# A nanobody against G/U mismatch-specific DNA glycosylase

The starting design is a 116-residue nanobody that sits against a largely helical patch near the C-terminus of its target, the G/U mismatch-specific DNA glycosylase of Pseudomonadota. All structures here are computed, and every effect on binding is a prediction rather than a measurement.

Target sequence: MSEGLDDILAPQLDVVFCGINPGVTAAAQGHHFAGRGNRFWRTLHLAGFTSHQLQPEQDQDILRHGCGLTAVVQRPTARADQLSAHEFVAAAAAFEQKIAGIAPRFVAFLGKAAYCALSDQRDAAWGPQPKTFGNAAVWVLPNPSGRNRGFSLEQLVAEYSQLYVALGARLF

Starting nanobody: EVQLVESGGGLVQPGRSLTLSCAASGFTVSDFIMGWYRQAPGKQRELVAAIYNTVIIYADSVKGRFTISRDNAKNSIYLQMNSLRPEDTALYYCAAGRIPLGLEYWGQGTQVTVSS

Predicted complex (target, then binder):
Amino acid sequence: MSEGLDDILAPQLDVVFCGINPGVTAAAQGHHFAGRGNRFWRTLHLAGFTSHQLQPEQDQDILRHGCGLTAVVQRPTARADQLSAHEFVAAAAAFEQKIAGIAPRFVAFLGKAAYCALSDQRDAAWGPQPKTFGNAAVWVLPNPSGRNRGFSLEQLVAEYSQLYVALGARLF
Amino acid sequence: EVQLVESGGGLVQPGRSLTLSCAASGFTVSDFIMGWYRQAPGKQRELVAAIYNTVIIYADSVKGRFTISRDNAKNSIYLQMNSLRPEDTALYYCAAGRIPLGLEYWGQGTQVTVSS
Repeated sequence: MSEGLDDILAPQLDVVFCGINPGVTAAAQGHHFAGRGNRFWRTLHLAGFTSHQLQPEQDQDILRHGCGLTAVVQRPTARADQLSAHEFVAAAAAFEQKIAGIAPRFVAFLGKAAYCALSDQRDAAWGPQPKTFGNAAVWVLPNPSGRNRGFSLEQLVAEYSQLYVALGARLF
Repeated sequence: EVQLVESGGGLVQPGRSLTLSCAASGFTVSDFIMGWYRQAPGKQRELVAAIYNTVIIYADSVKGRFTISRDNAKNSIYLQMNSLRPEDTALYYCAAGRIPLGLEYWGQGTQVTVSS
């Protein structure tokens, strides 16, 4: 049994959104992005991925919108920097195999930290990445947390909308 | 009934400009990812430009020369093509789509030929 938050996945999704690990509020409530002030569900709706704003209790419904949710490490923490590098490294190979098995068109990392660690980079640009991960195309998005003061809601929506448009245009 | 009707193609000399138009009916353009695609003889169809919400993307080969725009009141999109080159010669299609996939619409295409 996982101590954290269960993945919301299915084969051949259009995009799988991936964080480093769950926050403690989301894990306690059993629903993704349930923390007060988290802007994920509103951003996803305003960017075009969902036809209406889902509530955290409706997180399973994201599958009907062609999207999934996962994290590299399942253990919840209050802050991602409380996750040891050892834990992350230990999880990385299994995580890549999980993505390959699901075969989503895109993996979208929520914040640079997870992607940079998995790709052994000090930094990465926002947006599309030149290399695949688990045979999926890669996009790096800003962390939707309300604690991310570097991005307003409008700026988040603009960044997430770029993925939405790129995904749609690629699939035509 | 959904229709996408392209217009504005033609024969032009290199360095000149053309504006393509795409009039949509049967759906609202602002609800869809709207795009221009092109197919040259013997080549695969490729994205030229797409627009949705406030986001616009371009193929690298047209960046700085082509501009996509949308007029919601006329339910139309446009492609302004400046500094045309022979390699821009293609059949240009207007398309609409959204995610999850299961809904996409294509126009008949309008020919652009750039020749000296």

Residues are numbered sequentially along each chain, with no antibody numbering scheme.

The binder gathers around target Y164 and V165. Its CDR1 residue I33 rests on both and on target G168, while its CDR2 residue Y52 meets both and target G48. Binder V55 and I57 also cover V165. In CDR3, I99 makes a backbone hydrogen bond to target Y164, P100 touches target H65, and L101 touches target L171. The framework residues Y37, L47 and W106 lie around target A169 and F172.

## CDR2 and the neighbouring loops

Would N53D be likely to compromise the binder's hold on the target? Unlikely; the predicted hold stays about the same. Binder N53 only grazes target L46 and S161, and aspartate finds no steady partner. There seems to be little here for the replacement to disturb, and the starting design remains the current lead.

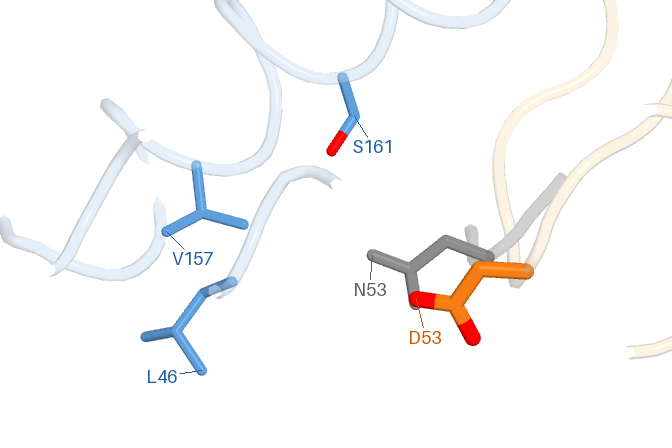
N53D near target L46, V157 and S161, with the old side chain gray, the new one orange and target residues blue. Dashes in these pictures mark polar contacts in a single prediction; the text goes by what most predictions agree on, which may be fewer bonds.

Could Y52V weaken the interaction? Yes, it is predicted to weaken it greatly. The binder's tyrosine spans target G48 in a loop and Y164 and V165 in a helix. With valine, the nanobody has no reliable placement on the target. A short, branched side chain probably cannot bridge the two surfaces.

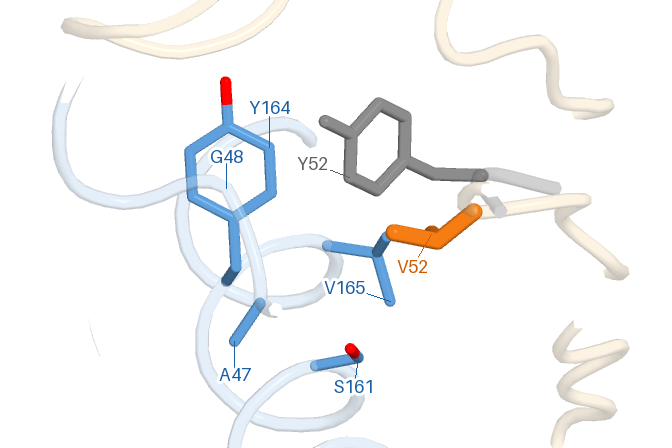
Y52V beside target G48, Y164 and V165.

How would you characterise the effect of P100Y on binding? Neutral: predicted binding is essentially unaltered. Proline touches target H65, and tyrosine keeps that contact while reaching target S51. The extra reach brings no evident benefit in this design, so the current lead keeps proline.

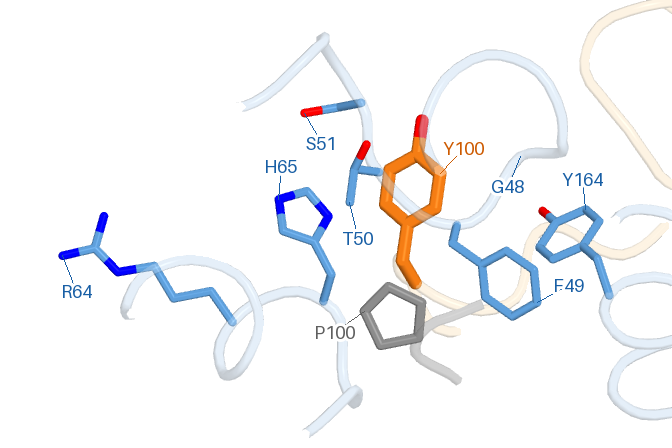
P100Y beside target S51 and H65.

Will V55H let the binder engage the target more strongly? No, far less strongly in the prediction. Binder V55 lies against target S161, Q162 and V165, and the histidine variant cannot be placed with confidence. A bulky, polar ring may fit poorly so close to the helix.

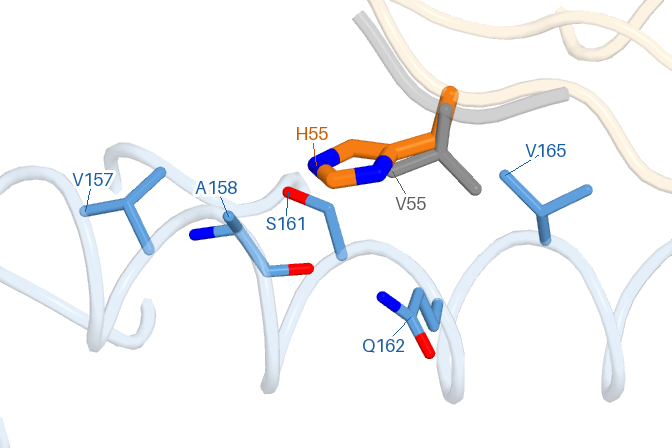
V55H facing target S161, Q162 and V165.

What is the binding outcome of I33G? A large predicted reduction. Isoleucine covers target Y164, V165 and G168, whereas glycine leaves no convincing bound arrangement. Losing the side chain removes hydrophobic surface from the middle of the site and may also loosen CDR1.

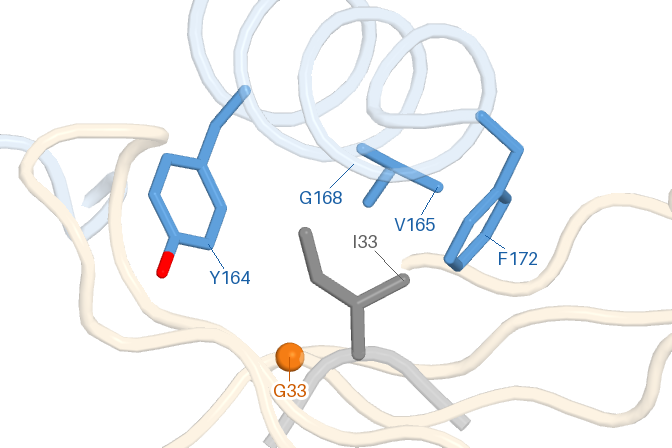
I33G near target Y164, V165 and G168.

Would V55N be likely to compromise the binder's hold? Yes, a weaker hold is expected. Asparagine meets the same target residues as valine, S161, Q162 and V165, and binder I57 even gains a contact with target A166. The contacts alone do not explain the loss, though partly burying an amide without a hydrogen bond to the target could be costly.

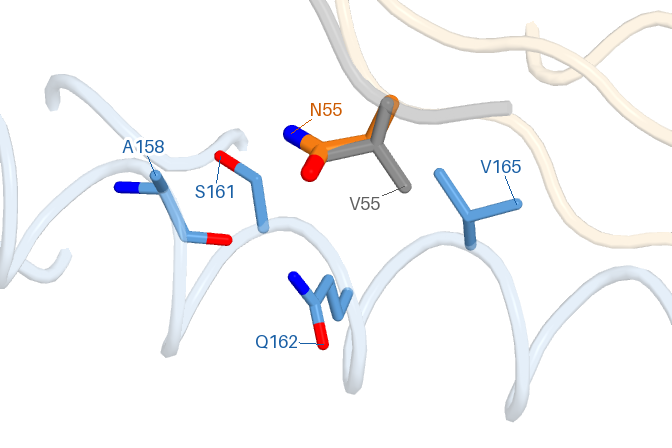
V55N facing target S161, Q162 and V165.

Could I33P/Y52F weaken the interaction? Yes, the prediction is a severe weakening. Binder I33 and Y52 both rest on target Y164 and V165, and with the pair replaced no dependable complex emerges. Proline restricts the backbone and phenylalanine lacks a hydroxyl, but this round alone cannot separate their effects. The starting design is still the current lead.

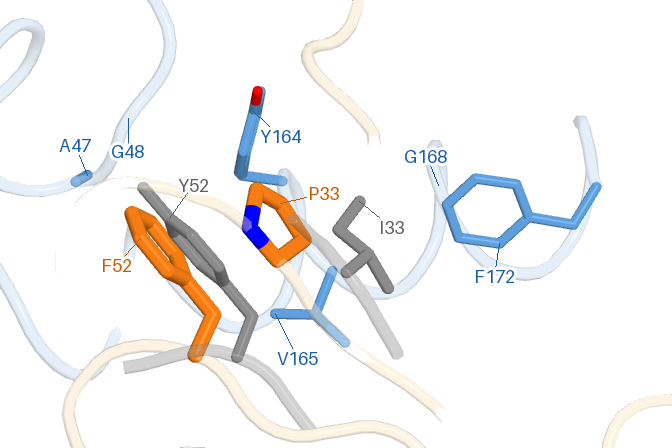
I33P/Y52F around target G48, Y164, V165 and G168.

How would you characterise the effect of Y52F alone? Favourable: predicted binding improves, and this variant becomes the current lead. Phenylalanine keeps the ring's contacts with target G48, Y164 and V165, while binder N53 gains a hydrogen bond to target S161. Removing the hydroxyl may let CDR2 settle more comfortably. The result also points to I33P as the damaging replacement in the previous round.

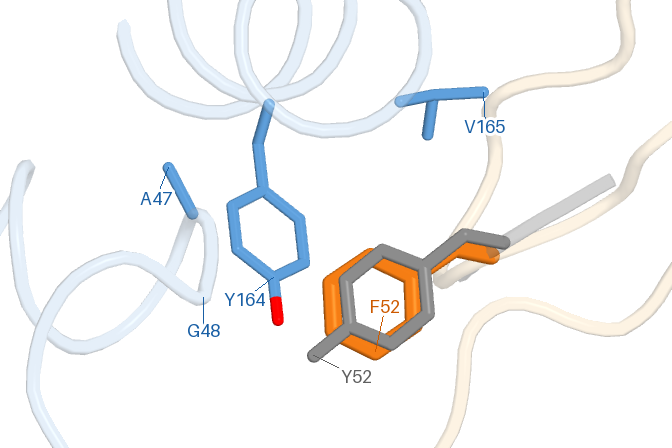
Y52F beside target A47, G48, Y164 and V165.

Will N53I let the binder engage the target more strongly? No, less strongly, according to the model. In the current lead, binder N53 hydrogen bonds to target S161 and the backbone of target L46. Isoleucine touches target A47 but can make neither bond, which probably explains the loss. The neutral N53D result comes from a design without these bonds.

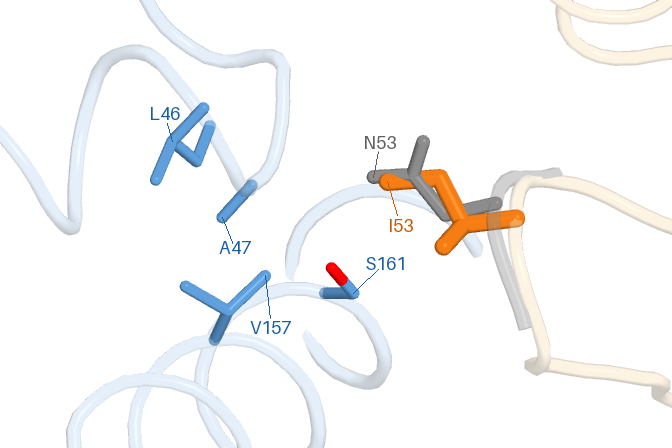
N53I near target L46, A47 and S161.

What is the binding outcome of F52L? A predicted reduction, so phenylalanine stays. Leucine still meets target Y164 and V165 but no longer reaches target G48, and binder N53 loses both hydrogen bonds. Hydrophobicity alone seems insufficient: the flat ring may both fill the site and position its neighbour.

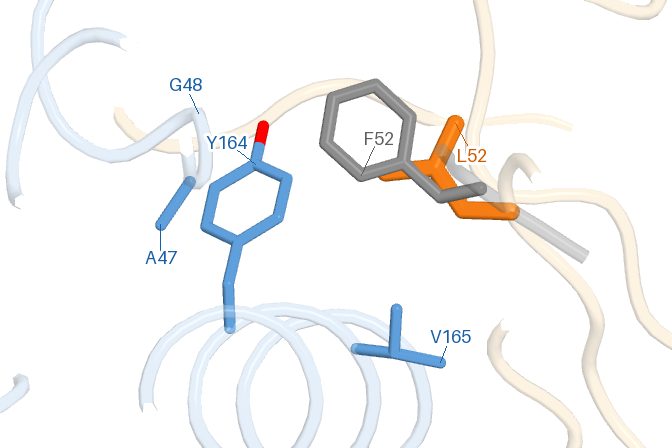
F52L beside target G48, Y164 and V165.

## The target's loop rim and C-terminal helix

Would P100Y, now made alongside F52, be likely to compromise the binder's hold? Unlikely; the hold is predicted to tighten, and the replacement joins the current lead. Proline here touches target H65 and G66, while tyrosine lies against target S51 and H65. These are the same partners it has in the earlier, neutral round, so the contacts do not account for the different result.

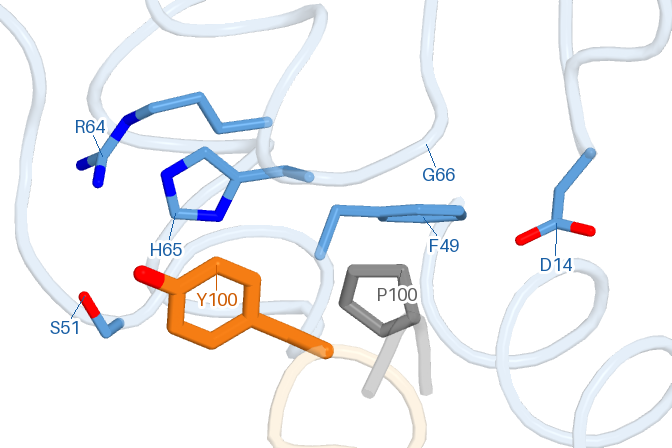
P100Y near target S51, H65 and G66.

Could V55A weaken the interaction? Unlikely; it is expected to strengthen it, and alanine is carried forward. Its methyl group keeps valine's contacts with target S161, Q162 and V165. Elsewhere, binder I57 gains target A166 and binder Y100 leaves target S51. Together with the histidine and asparagine results, this suggests that a small nonpolar residue sits most easily against the helix.

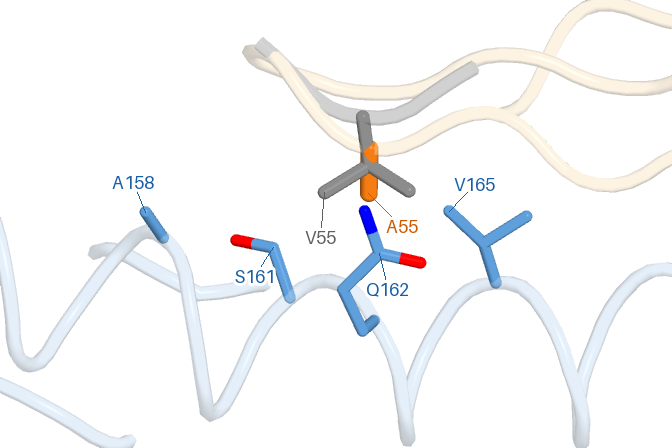
V55A facing target S161, Q162 and V165.

How would you characterise the effect of G97L/Y100P? Strongly favourable: predicted binding improves greatly, and both replacements enter the current lead. Binder G97 hardly reaches target F172, whereas leucine rests against its ring, as binder E104 now does too. In the model of the preceding lead, binder Y100 hydrogen bonds to target D14 and the H65 backbone and touches target F49, H65 and G66. Proline instead lies against target F49, T50, S51 and Y164.

Some contacts are given up: binder I33 leaves target G168 and F172, and binder Y37 loses its hydrogen bond to the backbone of target A169. CDR3 may be reseating around a new hydrophobic contact, but this round cannot credit either replacement alone.

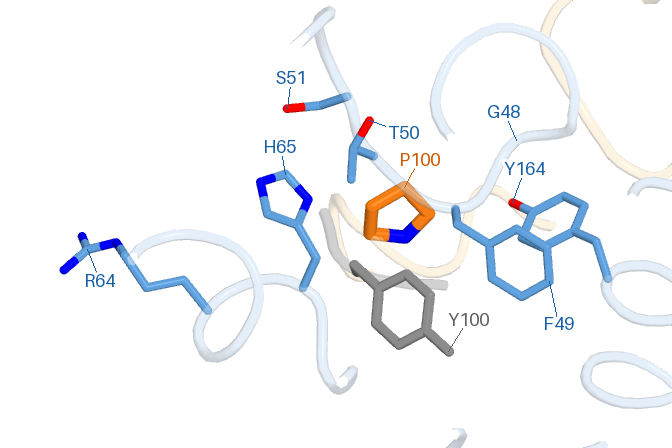
Y100P among target F49, T50, S51, H65 and Y164.

Will F52G let the binder engage the target more strongly? No, the modelled engagement is far weaker. Phenylalanine now rests on target A47, G48 and Y164, while glycine merely brushes target V165, and binder N53 loses its bond to target S161. Binder I33, L97 and W106 gain contacts with target V165, G168 and F172 respectively, but these apparently cannot make up for the missing ring.

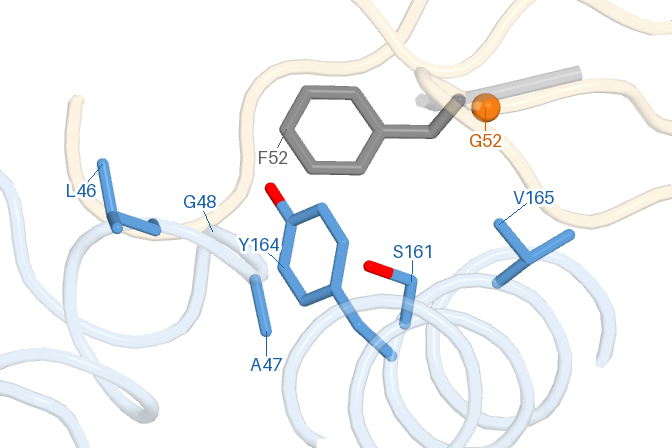
F52G beside target A47, G48, Y164 and V165.

What is the binding outcome of P100Y with L97 in place? A predicted reduction, so proline stays. Tyrosine keeps target T50 and S51 but trades target F49 and Y164 for G48 and H65. Proline's fit against the two aromatic residues may matter in this arrangement of CDR3. The same replacement is thus neutral, helpful or harmful depending on the rest of the binder.

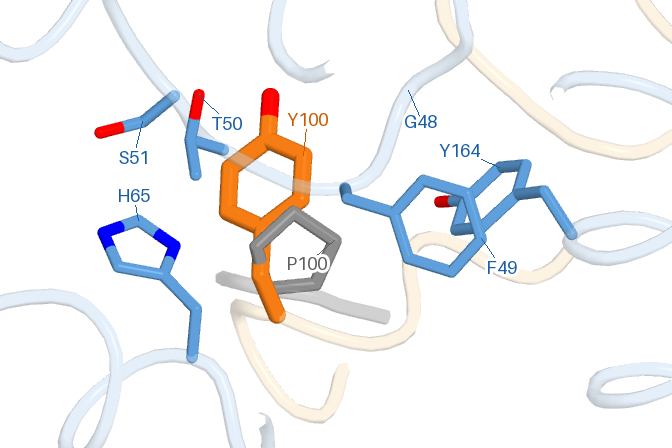
P100Y among target G48, F49, T50, S51, H65 and Y164.

Would A55I/L97M be likely to compromise the binder's hold? Yes, severely in the prediction, and neither replacement is kept. Isoleucine retains alanine's partners and adds target A158, while methionine touches target F172 as leucine does. Binder F52 and I99 also gain target V165 and G168 respectively, so lost contacts are not the explanation. Crowding at position 55 or methionine's flexibility could be responsible, but the two are not tested separately.

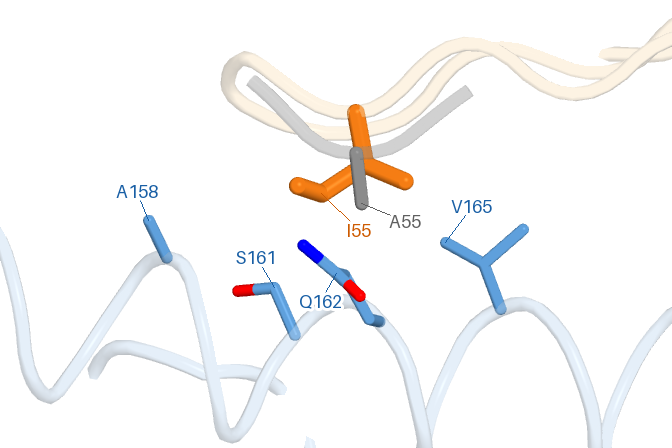
A55I facing target A158, S161, Q162 and V165.

Could L101Y weaken the interaction? Yes, it is predicted to, and leucine stays. Binder L101 touches target S51, and tyrosine adds a hydrogen bond to that contact. However, the adjacent binder P100 loses target F49, T50 and S51. The new bond seems to come at the price of displacing a well-seated neighbour.

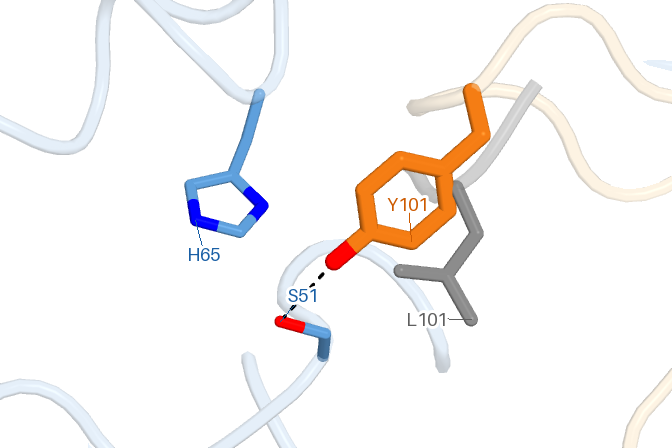
L101Y near target S51 and H65.

How would you characterise the effect of L97Y? Strongly unfavourable: predicted binding suffers greatly. Tyrosine keeps target F172 and adds target G168, and binder W106 also meets F172. Yet binder A55 loses target V165, and binder P100 loses target F49 and T50. The larger ring may tilt the nanobody enough to disturb other parts of the interface.

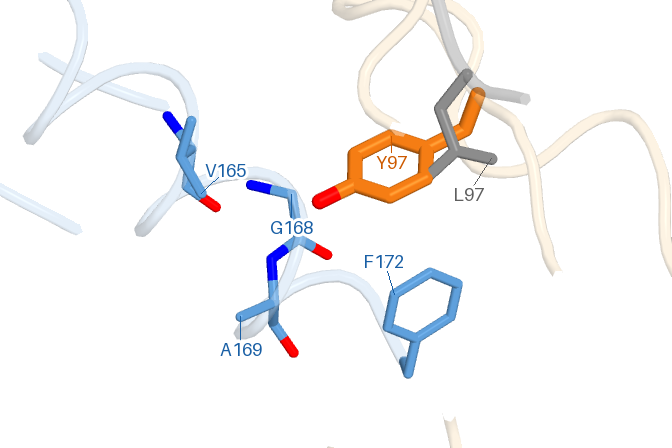
L97Y near target V165, G168, A169 and F172.

## The interface as a whole

The best design overall carries Y52F/V55A/G97L, with position 100 back at its original proline. Its interface is modelled with confidence, and it is predicted to bind far better than the starting design.

Final nanobody: EVQLVESGGGLVQPGRSLTLSCAASGFTVSDFIMGWYRQAPGKQRELVAAIFNTAIIYADSVKGRFTISRDNAKNSIYLQMNSLRPEDTALYYCAALRIPLGLEYWGQGTQVTVSS

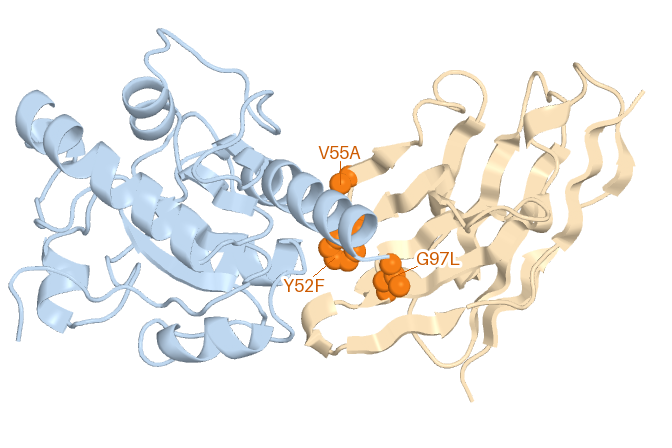
The final complex, with the target pale blue, the binder pale orange and side chains that differ from the start as orange spheres.

The predictions favour a binder that covers target Y164 and V165 with closely fitted nonpolar side chains. In CDR2, that means phenylalanine at 52 to bridge target G48 and Y164, asparagine at 53 to hydrogen bond with target L46 and S161, and a small alanine at 55 against the helix. In CDR1, isoleucine at 33 is preferred to glycine or proline.

In CDR3, the favoured combination is leucine at 97 against target F172, proline at 100 along the target loop from F49 to S51, and leucine at 101. Binder I99 makes its backbone hydrogen bond to target Y164 in both the starting and final designs, although no round tests an alternative.

The predictions argue against removing the ring at binder position 52, putting isoleucine at 53, placing bulky or polar residues at 55, and adding tyrosine at 97, 100 or 101 in this CDR3. Several weaker variants gain contacts, so the favoured side chain is one that fits while leaving its neighbours in place.